The target was a BPL/LPL catalytic domain-containing protein from Alphaproteobacteria.

Target sequence: MARPRKAPAATPKINAPREKKMSLSFATAQKIVTDAVETAGSQGVGVAVVVVDRGGRVVASARADGVGYINLDIAERKAVASANFGAPTLGVLEMAKGDAALYASVIGDASLSILPGGMPIMIEGQPAGAVGIAGGHYSQDHAIAETVVGRLAHD

Starting minibinder sequence: MKIKLRMLKEEVEKDGKKYTVYYLLAEDEETGEATLNIIAVDKETLKIVGREQLPVIREDVELD

Modelled complex:
Amino acid sequence: MARPRKAPAATPKINAPREKKMSLSFATAQKIVTDAVETAGSQGVGVAVVVVDRGGRVVASARADGVGYINLDIAERKAVASANFGAPTLGVLEMAKGDAALYASVIGDASLSILPGGMPIMIEGQPAGAVGIAGGHYSQDHAIAETVVGRLAHD
Amino acid sequence: MKIKLRMLKEEVEKDGKKYTVYYLLAEDEETGEATLNIIAVDKETLKIVGREQLPVIREDVELD
């Protein structure tokens, strides 16, 4: 079966790019990890949570009592992936399903996981890093991340 | 927050090496604020070798 191809028609044209201006503070990262653990806990879900900056370096992390250690590693990989792709890992996973080379590139990179639960952090419309959550079902991890990041915009 | 993702890719050759460059536009559908994410993959090794993020407004980016 022949694969459909987009014509290699267009490099994106960027008419007026905005400068990167924001860094993620420790105080904000600490609030995010605390809120995520508490939000998950109110739903009966134990999670590990990692917040990374734009460069994928850990700023804060938390692991709820009784949550297995591997979930910190998984949460960090989701956060790093979300920071690198600038998108929820759920969305990146959906796109990678349609592109074997992209999927292979991500699977072959031990620092990344595109399993759901990673969410970019935006501050004043600027990318500031990402959060990753692991320990629940993938849909729970994603929903908690989305909720916590969404609350940040309203606080 | 609803994020709409769109992707375009192109093949690029530089200094005899071939790459696939992915352009991922992540847009907040309510505000129009977006990030254009550019990821370069080496076609031979399939390793991610480059990454750039550009905060943009959707109307300032032509993907179609």
């Amino acid at each position: 079966m022949a694969r459909p191809r987009k014509a290699p028609a267009a490099t994106p044209k960027i008419n007026a790019p905005r400068e990167k201006k924001m860094s993620l503070s420790f105080a904000t990262a600490q609030k995010i990890v605390t809120d995520a653990v508490e939000t998950a806990g109110s739903q009966g879900v134990g999670v590990a949570v990692v917040v990374v900056d734009r460069g994928g370096r850990v700023v804060a992390s938390a692991r709820a009592d009784g949550v297995g250690y591997i979930n910190l590693d998984i949460a960090e990989r989701k956060a790093v992936a979300s920071a690198n792709f600038g998108a929820p890992t759920l969305g990146v996973l959906e796109m990678a399903k349609g592109d074997a080379a992209l999927y292979a590139s991500v699977i072959g990179d031990a620092s990344l996981s595109i399993l759901p639960g990673g969410m970019p952090i935006m501050i004043e419309g600027q990318p500031a890093g990402a959060v990753g959550i692991a320990g629940g079902h993938y849909s729970q991890d994603h929903a908690i991340a989305e909720t916590v990041v969404g609350r940040l915009a309203h606080d | 927050m609803k994020i709409k993702l769109r992707m375009l890719k192109e093949e690029v050759e530089k200094d005899g090496k071939k790459y696939t460059v992915y352009y991922l536009l992540a847009e907040d559908e309510e505000t129009g604020e977006a990030t254009l994410n550019i990821i370069a993959v080496d076609k031979e090794t399939l390793k991610i070798v480059g990454r750039e993020q550009l905060p943009v407004i959707r109307e300032d980016v032509e993907l179609d």

However plausible they seem, the structures and binding effects described here were all computed, not measured.

In the first trial, Pro55Asp + Glu62Gln raised the predicted affinity and became the current lead. Asp55, in the binder's fourth strand, kept the backbone hydrogen bond to target Arg18 and traded proline's contacts with Lys20, Gln126 and Pro127 for a salt bridge to target Arg54. Gln62, in the binder's tail, kept the backbone bond to target Lys13. The new charge pair was the likeliest source of the gain, although the edits were not tested separately.

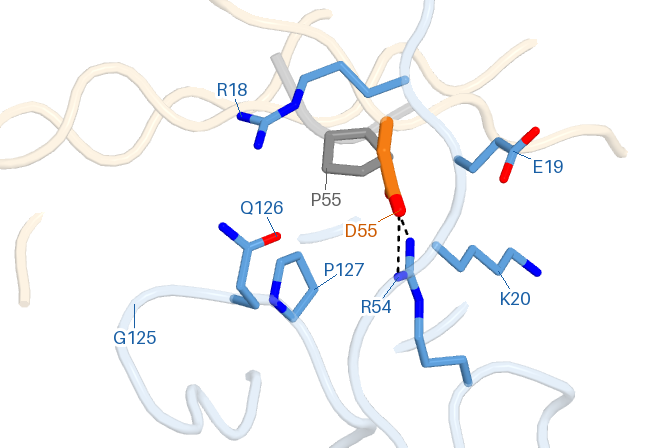
Pro55Asp, with the old side chain in gray, the new one in orange, and target residues including Arg18 and Arg54 in blue. Each close-up shows one of several predicted models, with close polar atoms joined by dashes; some don't hold up in repeat predictions, and the text doesn't count them.

Met7Arg came out behind the current lead in the prediction. The methionine, in the first strand, had rested against target Met95, whereas arginine formed a salt bridge with target Asp99. That ion pair apparently did not repay the loss of a nonpolar contact.

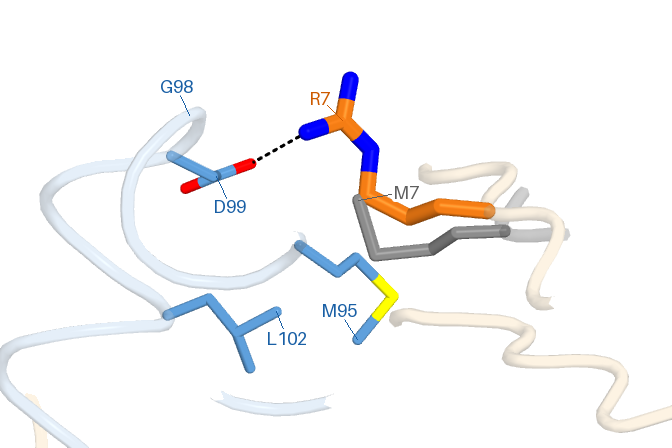
Met7Arg beside target Met95, Asp99 and Leu102.

With Leu5Ser + Leu36Trp + Asp60Gln, predicted affinity fell sharply. Binder Leu5 had nestled among target Ala87, Gly91, Val92 and Met95, while Leu36 touched target Ile14 and Asp60 paired with the backbone of target Asn15. No reliable bound structure emerged. A small polar serine would poorly replace leucine on a nonpolar patch, but the other edits could also have contributed.

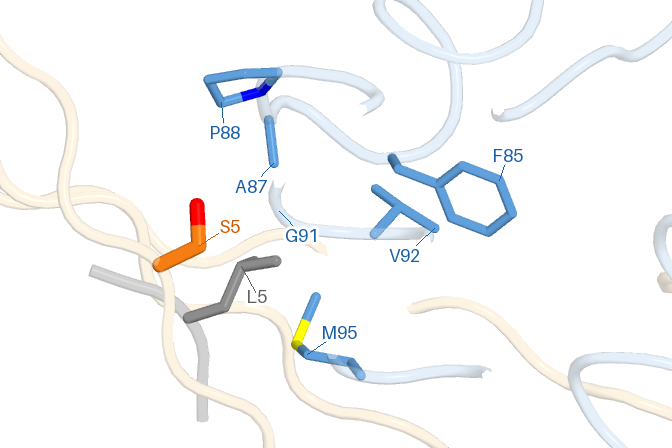
Leu5Ser among target Ala87, Gly91, Val92 and Met95.

The predicted effect of Thr35Ser + Leu46Phe was strongly negative, and the binder could not be placed with confidence. Thr35 had lain against target Pro127, and the loop residue Leu46 had only grazed target Ala101, Ala104 and Ser105. Such modest contacts did not explain so large a loss.

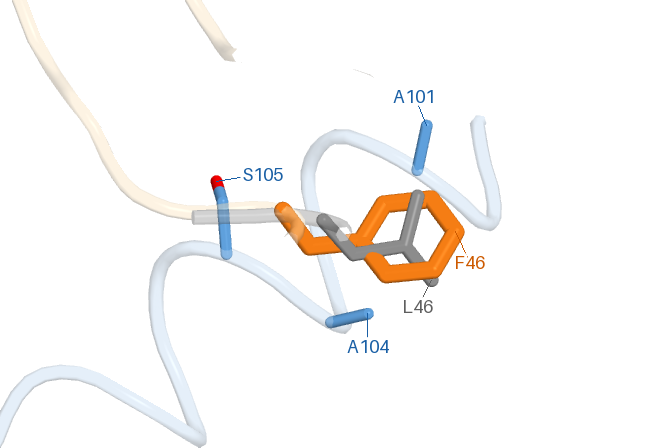
Leu46Phe near target Ala101, Ala104 and Ser105.

Met1Val + Leu5Tyr + Gln53Ser came out far behind in the prediction, with no dependable model of the complex. Binder Met1 had covered target Met119, Pro120 and Met122, and Gln53 had hydrogen-bonded to target Arg54 and the backbone of Ala83. Shorter replacements may have fallen out of reach, and tyrosine may have been too bulky for the patch that held Leu5.

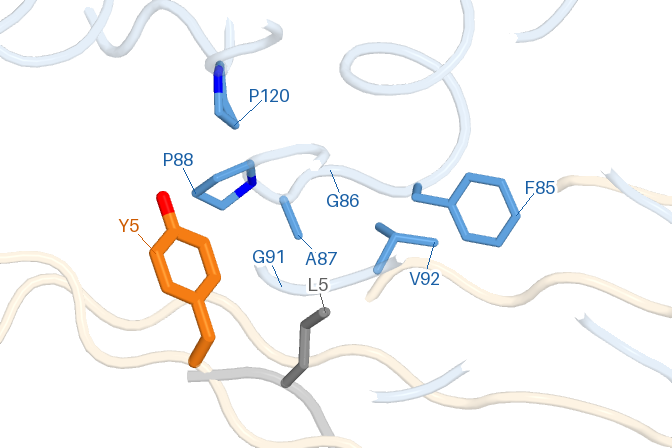
Leu5Tyr with target Phe85, Ala87, Gly91 and Val92.

For the single edit Asp55Lys, predicted affinity was much lower. Both the salt bridge to target Arg54 and the backbone pairing with Arg18 vanished, and the lysine instead met target Glu19 and the backbone of Gly125. Farther away, binder Leu24 lost touch with target Phe85 and Met95. Reversing the charge beside an arginine seemed to disturb the interface well beyond the edited site.

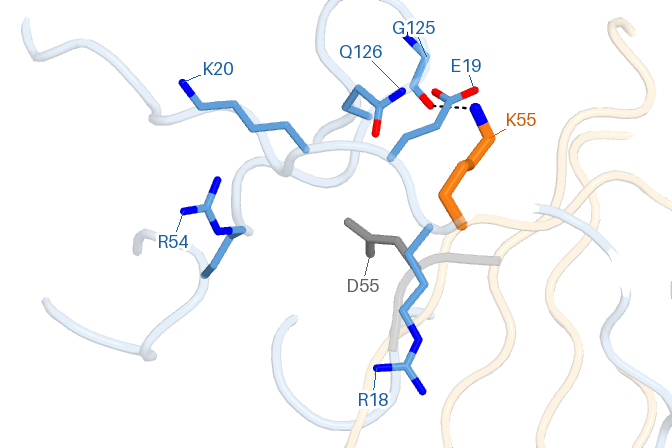
Asp55Lys amid target Arg18, Glu19, Arg54 and Gly125.

Ile3Gln + Ala26Met + Asp60Phe was expected to hurt binding badly. In the current lead, Ile3 lay on target Ala87 and Pro88, Ala26 sat against target Gly86, and Asp60 ran alongside target Asn15. Added polarity at position 3 or crowding at position 26 were reasonable suspects, but the variant gave no trustworthy structure in which to check them.

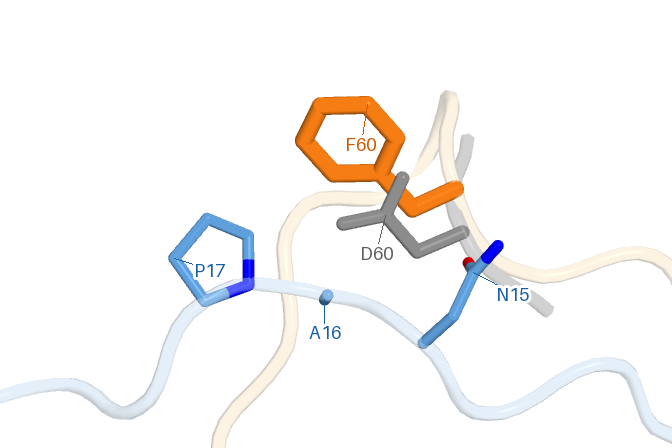
Asp60Phe alongside target Asn15, Ala16 and Pro17.

Tyr22His + Ile57Thr + Gln62Glu lowered predicted affinity greatly. In the second strand, His22 kept tyrosine's hydrogen bond to target Asp99 but lacked the one to the backbone of Leu102. Thr57 still touched target Arg18, whereas Glu62 lost its backbone pairing with target Lys13. Glutamate had made that pairing in the starting design, so the loss probably depended on the combination.

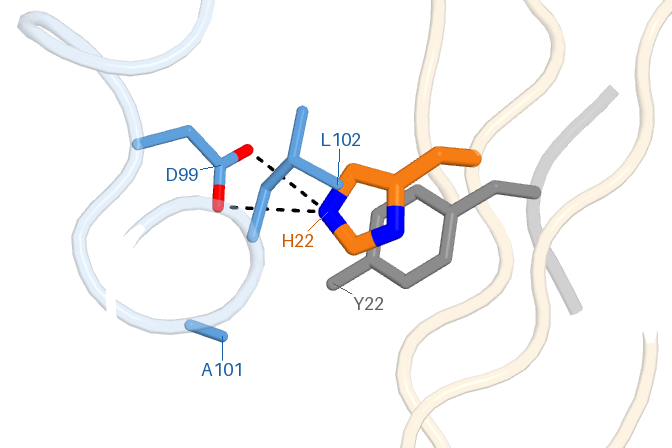
Tyr22His facing target Asp99, Ala101 and Leu102.

The next trial, Glu10Lys + Asp55Glu + Gln62Glu, had a large negative predicted effect. Binder positions 10 and 62 kept their hydrogen bonds to target Thr11 and Lys13, respectively. Glu55, however, gave up target Arg18 and Arg54 and lay against Gln126 and Pro127. This suggested that negative charge was not enough at position 55, and that aspartate's shorter reach mattered too, though the edit was not isolated.

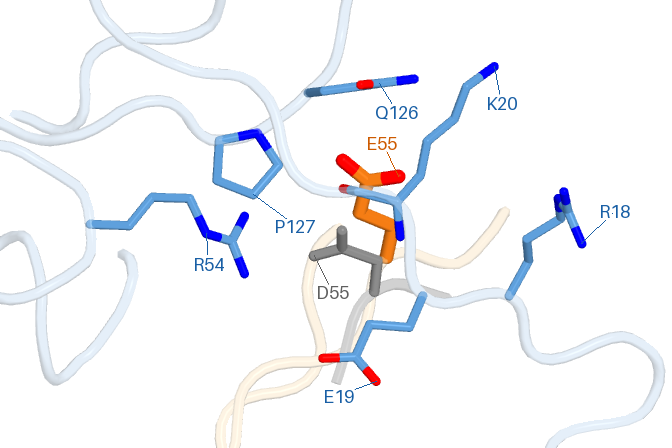
Asp55Glu with target Arg18, Arg54, Gln126 and Pro127.

Gln53Arg came out ahead in the prediction and was carried into the current lead. Like glutamine, this fourth-strand arginine hydrogen-bonded to the backbone of target Ala83, and it also bonded to the backbone of Arg54 and leaned on Asn84. A long side chain rich in hydrogen-bond donors suits exposed carbonyls, which apparently outweighed the like charge of target Arg54 nearby. Around target Phe85, binder Thr35 gained a contact while binder Asn37 lost a hydrogen bond.

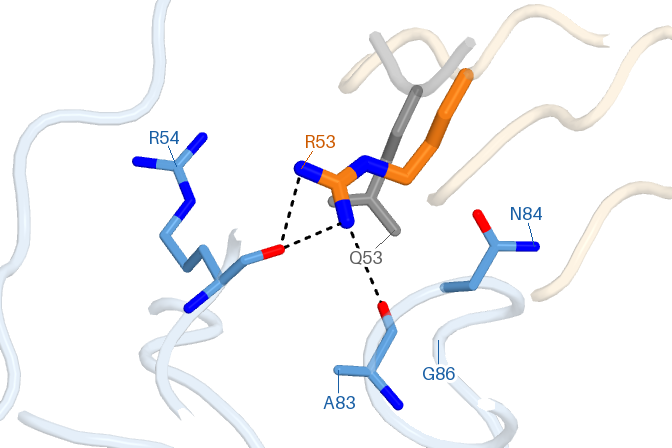
Gln53Arg beside target Arg54, Ala83 and Asn84.

Met1Ile + Asp28Val left predicted affinity essentially unchanged and was not kept. Ile1 held on to target Met122 but let go of Met119, while Val28 settled against Met122, which the aspartate had only brushed. Small gains and losses on this nonpolar surface may have cancelled.

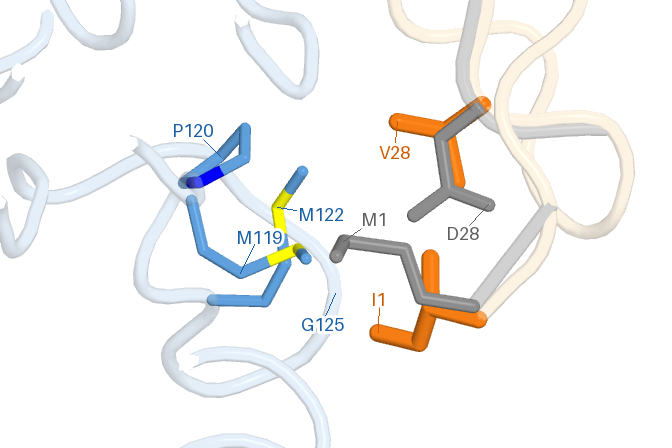
Met1Ile + Asp28Val near target Met119, Pro120 and Met122.

Predicted affinity fell with Tyr23Ser + Leu46Ser. Binder Tyr23 had covered target Thr11 and Pro12, and Leu46 had touched target Ala101. Ser23 scarcely reached Pro12, and Ser46 only skimmed target Ala104 and Ser105. Both edits removed packing surface, the probable cost here.

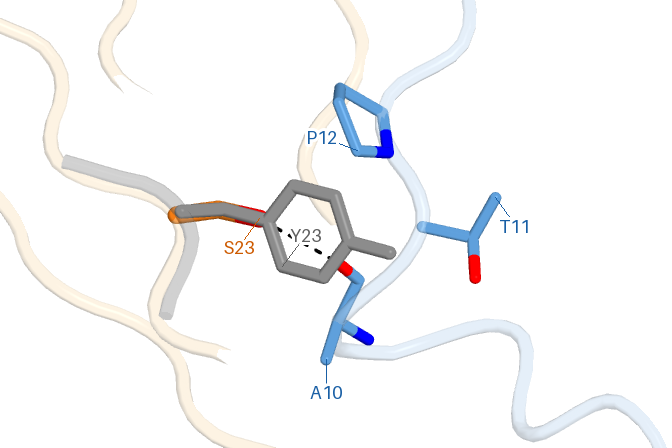
Tyr23Ser next to target Ala10, Thr11 and Pro12.

Tyr22Arg + Glu33Asp + Val56Ser finished far behind in the prediction and yielded no convincing bound arrangement. The edits replaced the ring that engaged target Asp99 and Leu102, shortened the acid that formed salt bridges with target Arg18 and Lys20, and removed the valine resting on target Pro17. Any of these could have been responsible.

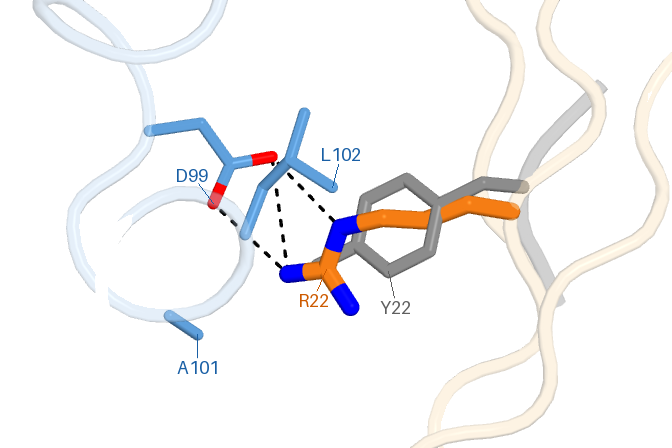
Tyr22Arg near target Asp99, Ala101 and Leu102.

The predicted effect of Tyr23Phe + Asn37Thr was negative. Phe23 stayed on target Pro12 but no longer touched Thr11. In the third strand, Thr37 kept its contact with target Phe85 and its bond to the backbone of Asn84, but lost the bond to the Asn84 side chain. Each edit trimmed a polar group, and either loss may have mattered.

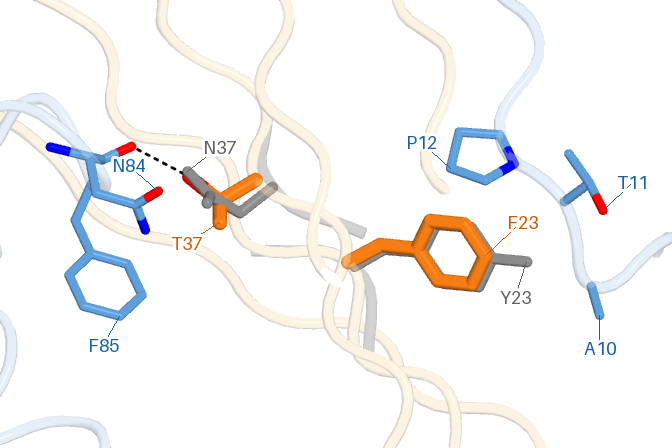
Tyr23Phe + Asn37Thr with target Thr11, Pro12, Asn84 and Phe85.

Tyr22His + Asp64Glu was expected to hurt binding. Histidine again bonded to target Asp99 while missing the backbone of Leu102. Because the binder's last residue hardly met the target in either form, the loss of tyrosine's longer reach was the more likely cause.

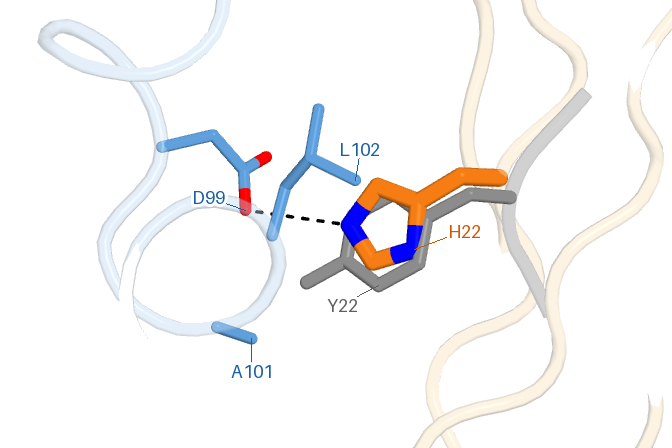
Tyr22His beside target Asp99 and Leu102.

With Glu10Lys + Leu24Val + Val49Ala, predicted affinity rose, and all three edits entered the current lead. Lys10, in the first strand, stayed against target Pro8 and added a hydrogen bond to Thr11. The smaller Val24 kept target Phe85 and Met95 but released Leu102, and binder position 49 had no lasting contact before or after. The hydrogen bond may have helped, but glutamate had made it in earlier designs, and no single edit could be credited.

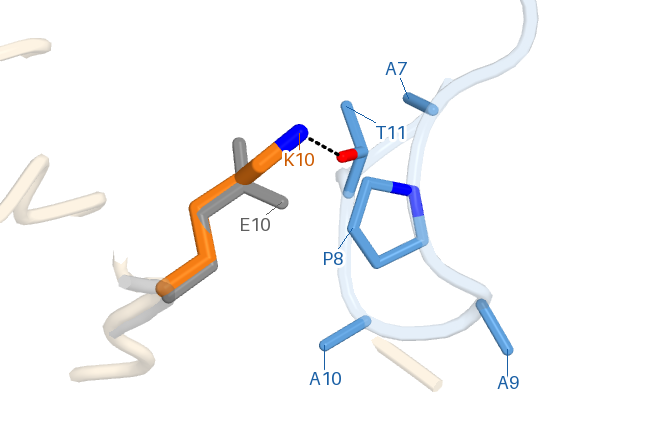
Glu10Lys alongside target Pro8, Ala10 and Thr11.

Val24Leu + Asp55Arg made the predicted affinity far lower. Leu24 regained target Leu102. Arg55 preserved the backbone bond to target Arg18 but replaced the salt bridge to Arg54 with a close approach of like charges, and binder Glu33 lost its salt bridge to Arg18. Since earlier leads had carried Leu24, the charge reversal probably did most of the damage, echoing Asp55Lys.

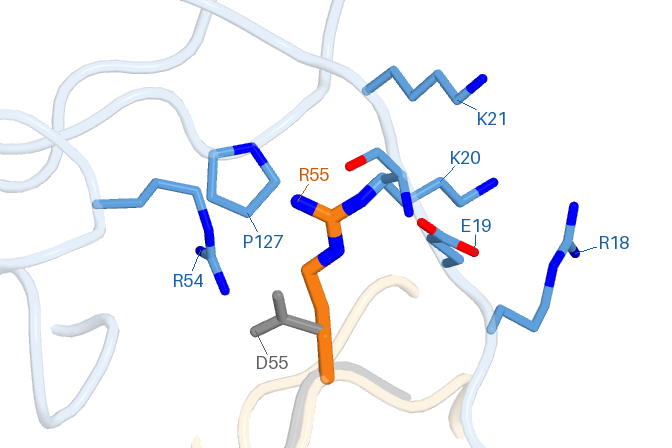
Asp55Arg among target Arg18, Arg54 and Pro127.

For Arg53Gln + Asp60Phe + Gln62Glu, predicted affinity dropped steeply. Gln53 bonded to target Arg54 but lacked arginine's hold on Ala83 and Asn84, and the binder's tail lost its backbone pairing with target Asn15 and Lys13. The whole binder shifted, drawing Leu5 off target Val92, and Val24 and Thr35 off target Phe85. Undoing a favorable edit and loosening the tail plausibly acted together.

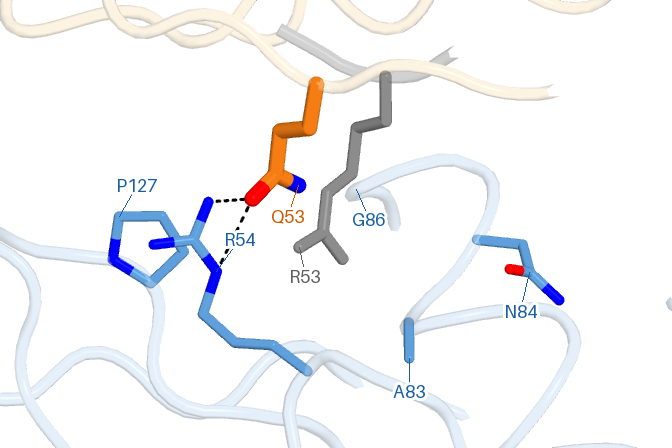
Arg53Gln with target Arg54, Ala83, Asn84 and Pro127.

The best design overall carried Glu10Lys + Leu24Val + Val49Ala + Gln53Arg + Pro55Asp + Glu62Gln. It came out far ahead of the starting design in the prediction, with a confidently modelled interface.

Final sequence: MKIKLRMLKKEVEKDGKKYTVYYVLAEDEETGEATLNIIAVDKETLKIAGRERLDVIREDVQLD

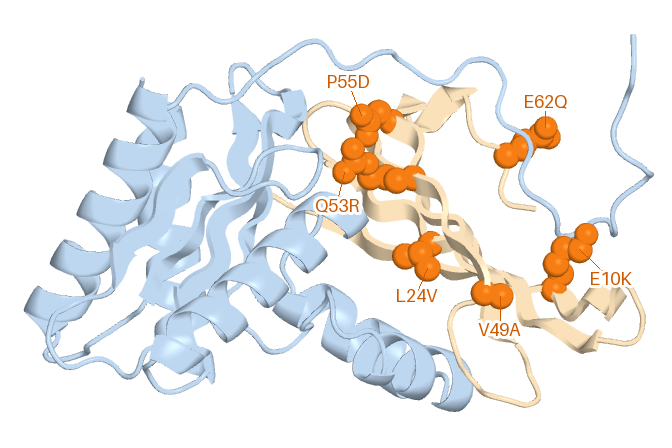
The whole final complex, with the target in pale blue, the binder in pale orange, and side chains that differ from the start as orange spheres.

Against this target, the predictions most clearly favor aspartate at binder position 55, pairing with target Arg54 while its backbone bonds to Arg18, and arginine at position 53, reaching the backbone of target Arg54 and Ala83. They also favor nonpolar side chains at binder positions 3, 5, 7 and 24 over the target surface formed by Phe85, Ala87, Pro88, Val92 and Met95, with valine sufficient at 24. Tyrosine is preferred at binder position 22, where it spans target Asp99 and the Leu102 backbone. On the weaker evidence of combined edits, it is also worth keeping binder Tyr23 on target Pro12, Asn37 on target Asn84, Glu33 near target Arg18, and a tail whose positions 60 and 62 pair with the backbone of target Asn15 and Lys13.

The predictions disfavor a positive charge at binder position 55, and probably a longer acid there, as well as trading Met7's nonpolar contact for a salt bridge. Serine or tyrosine at 5, histidine or arginine at 22, and glutamine or phenylalanine at 60 appeared only in losing combinations and are best treated with caution.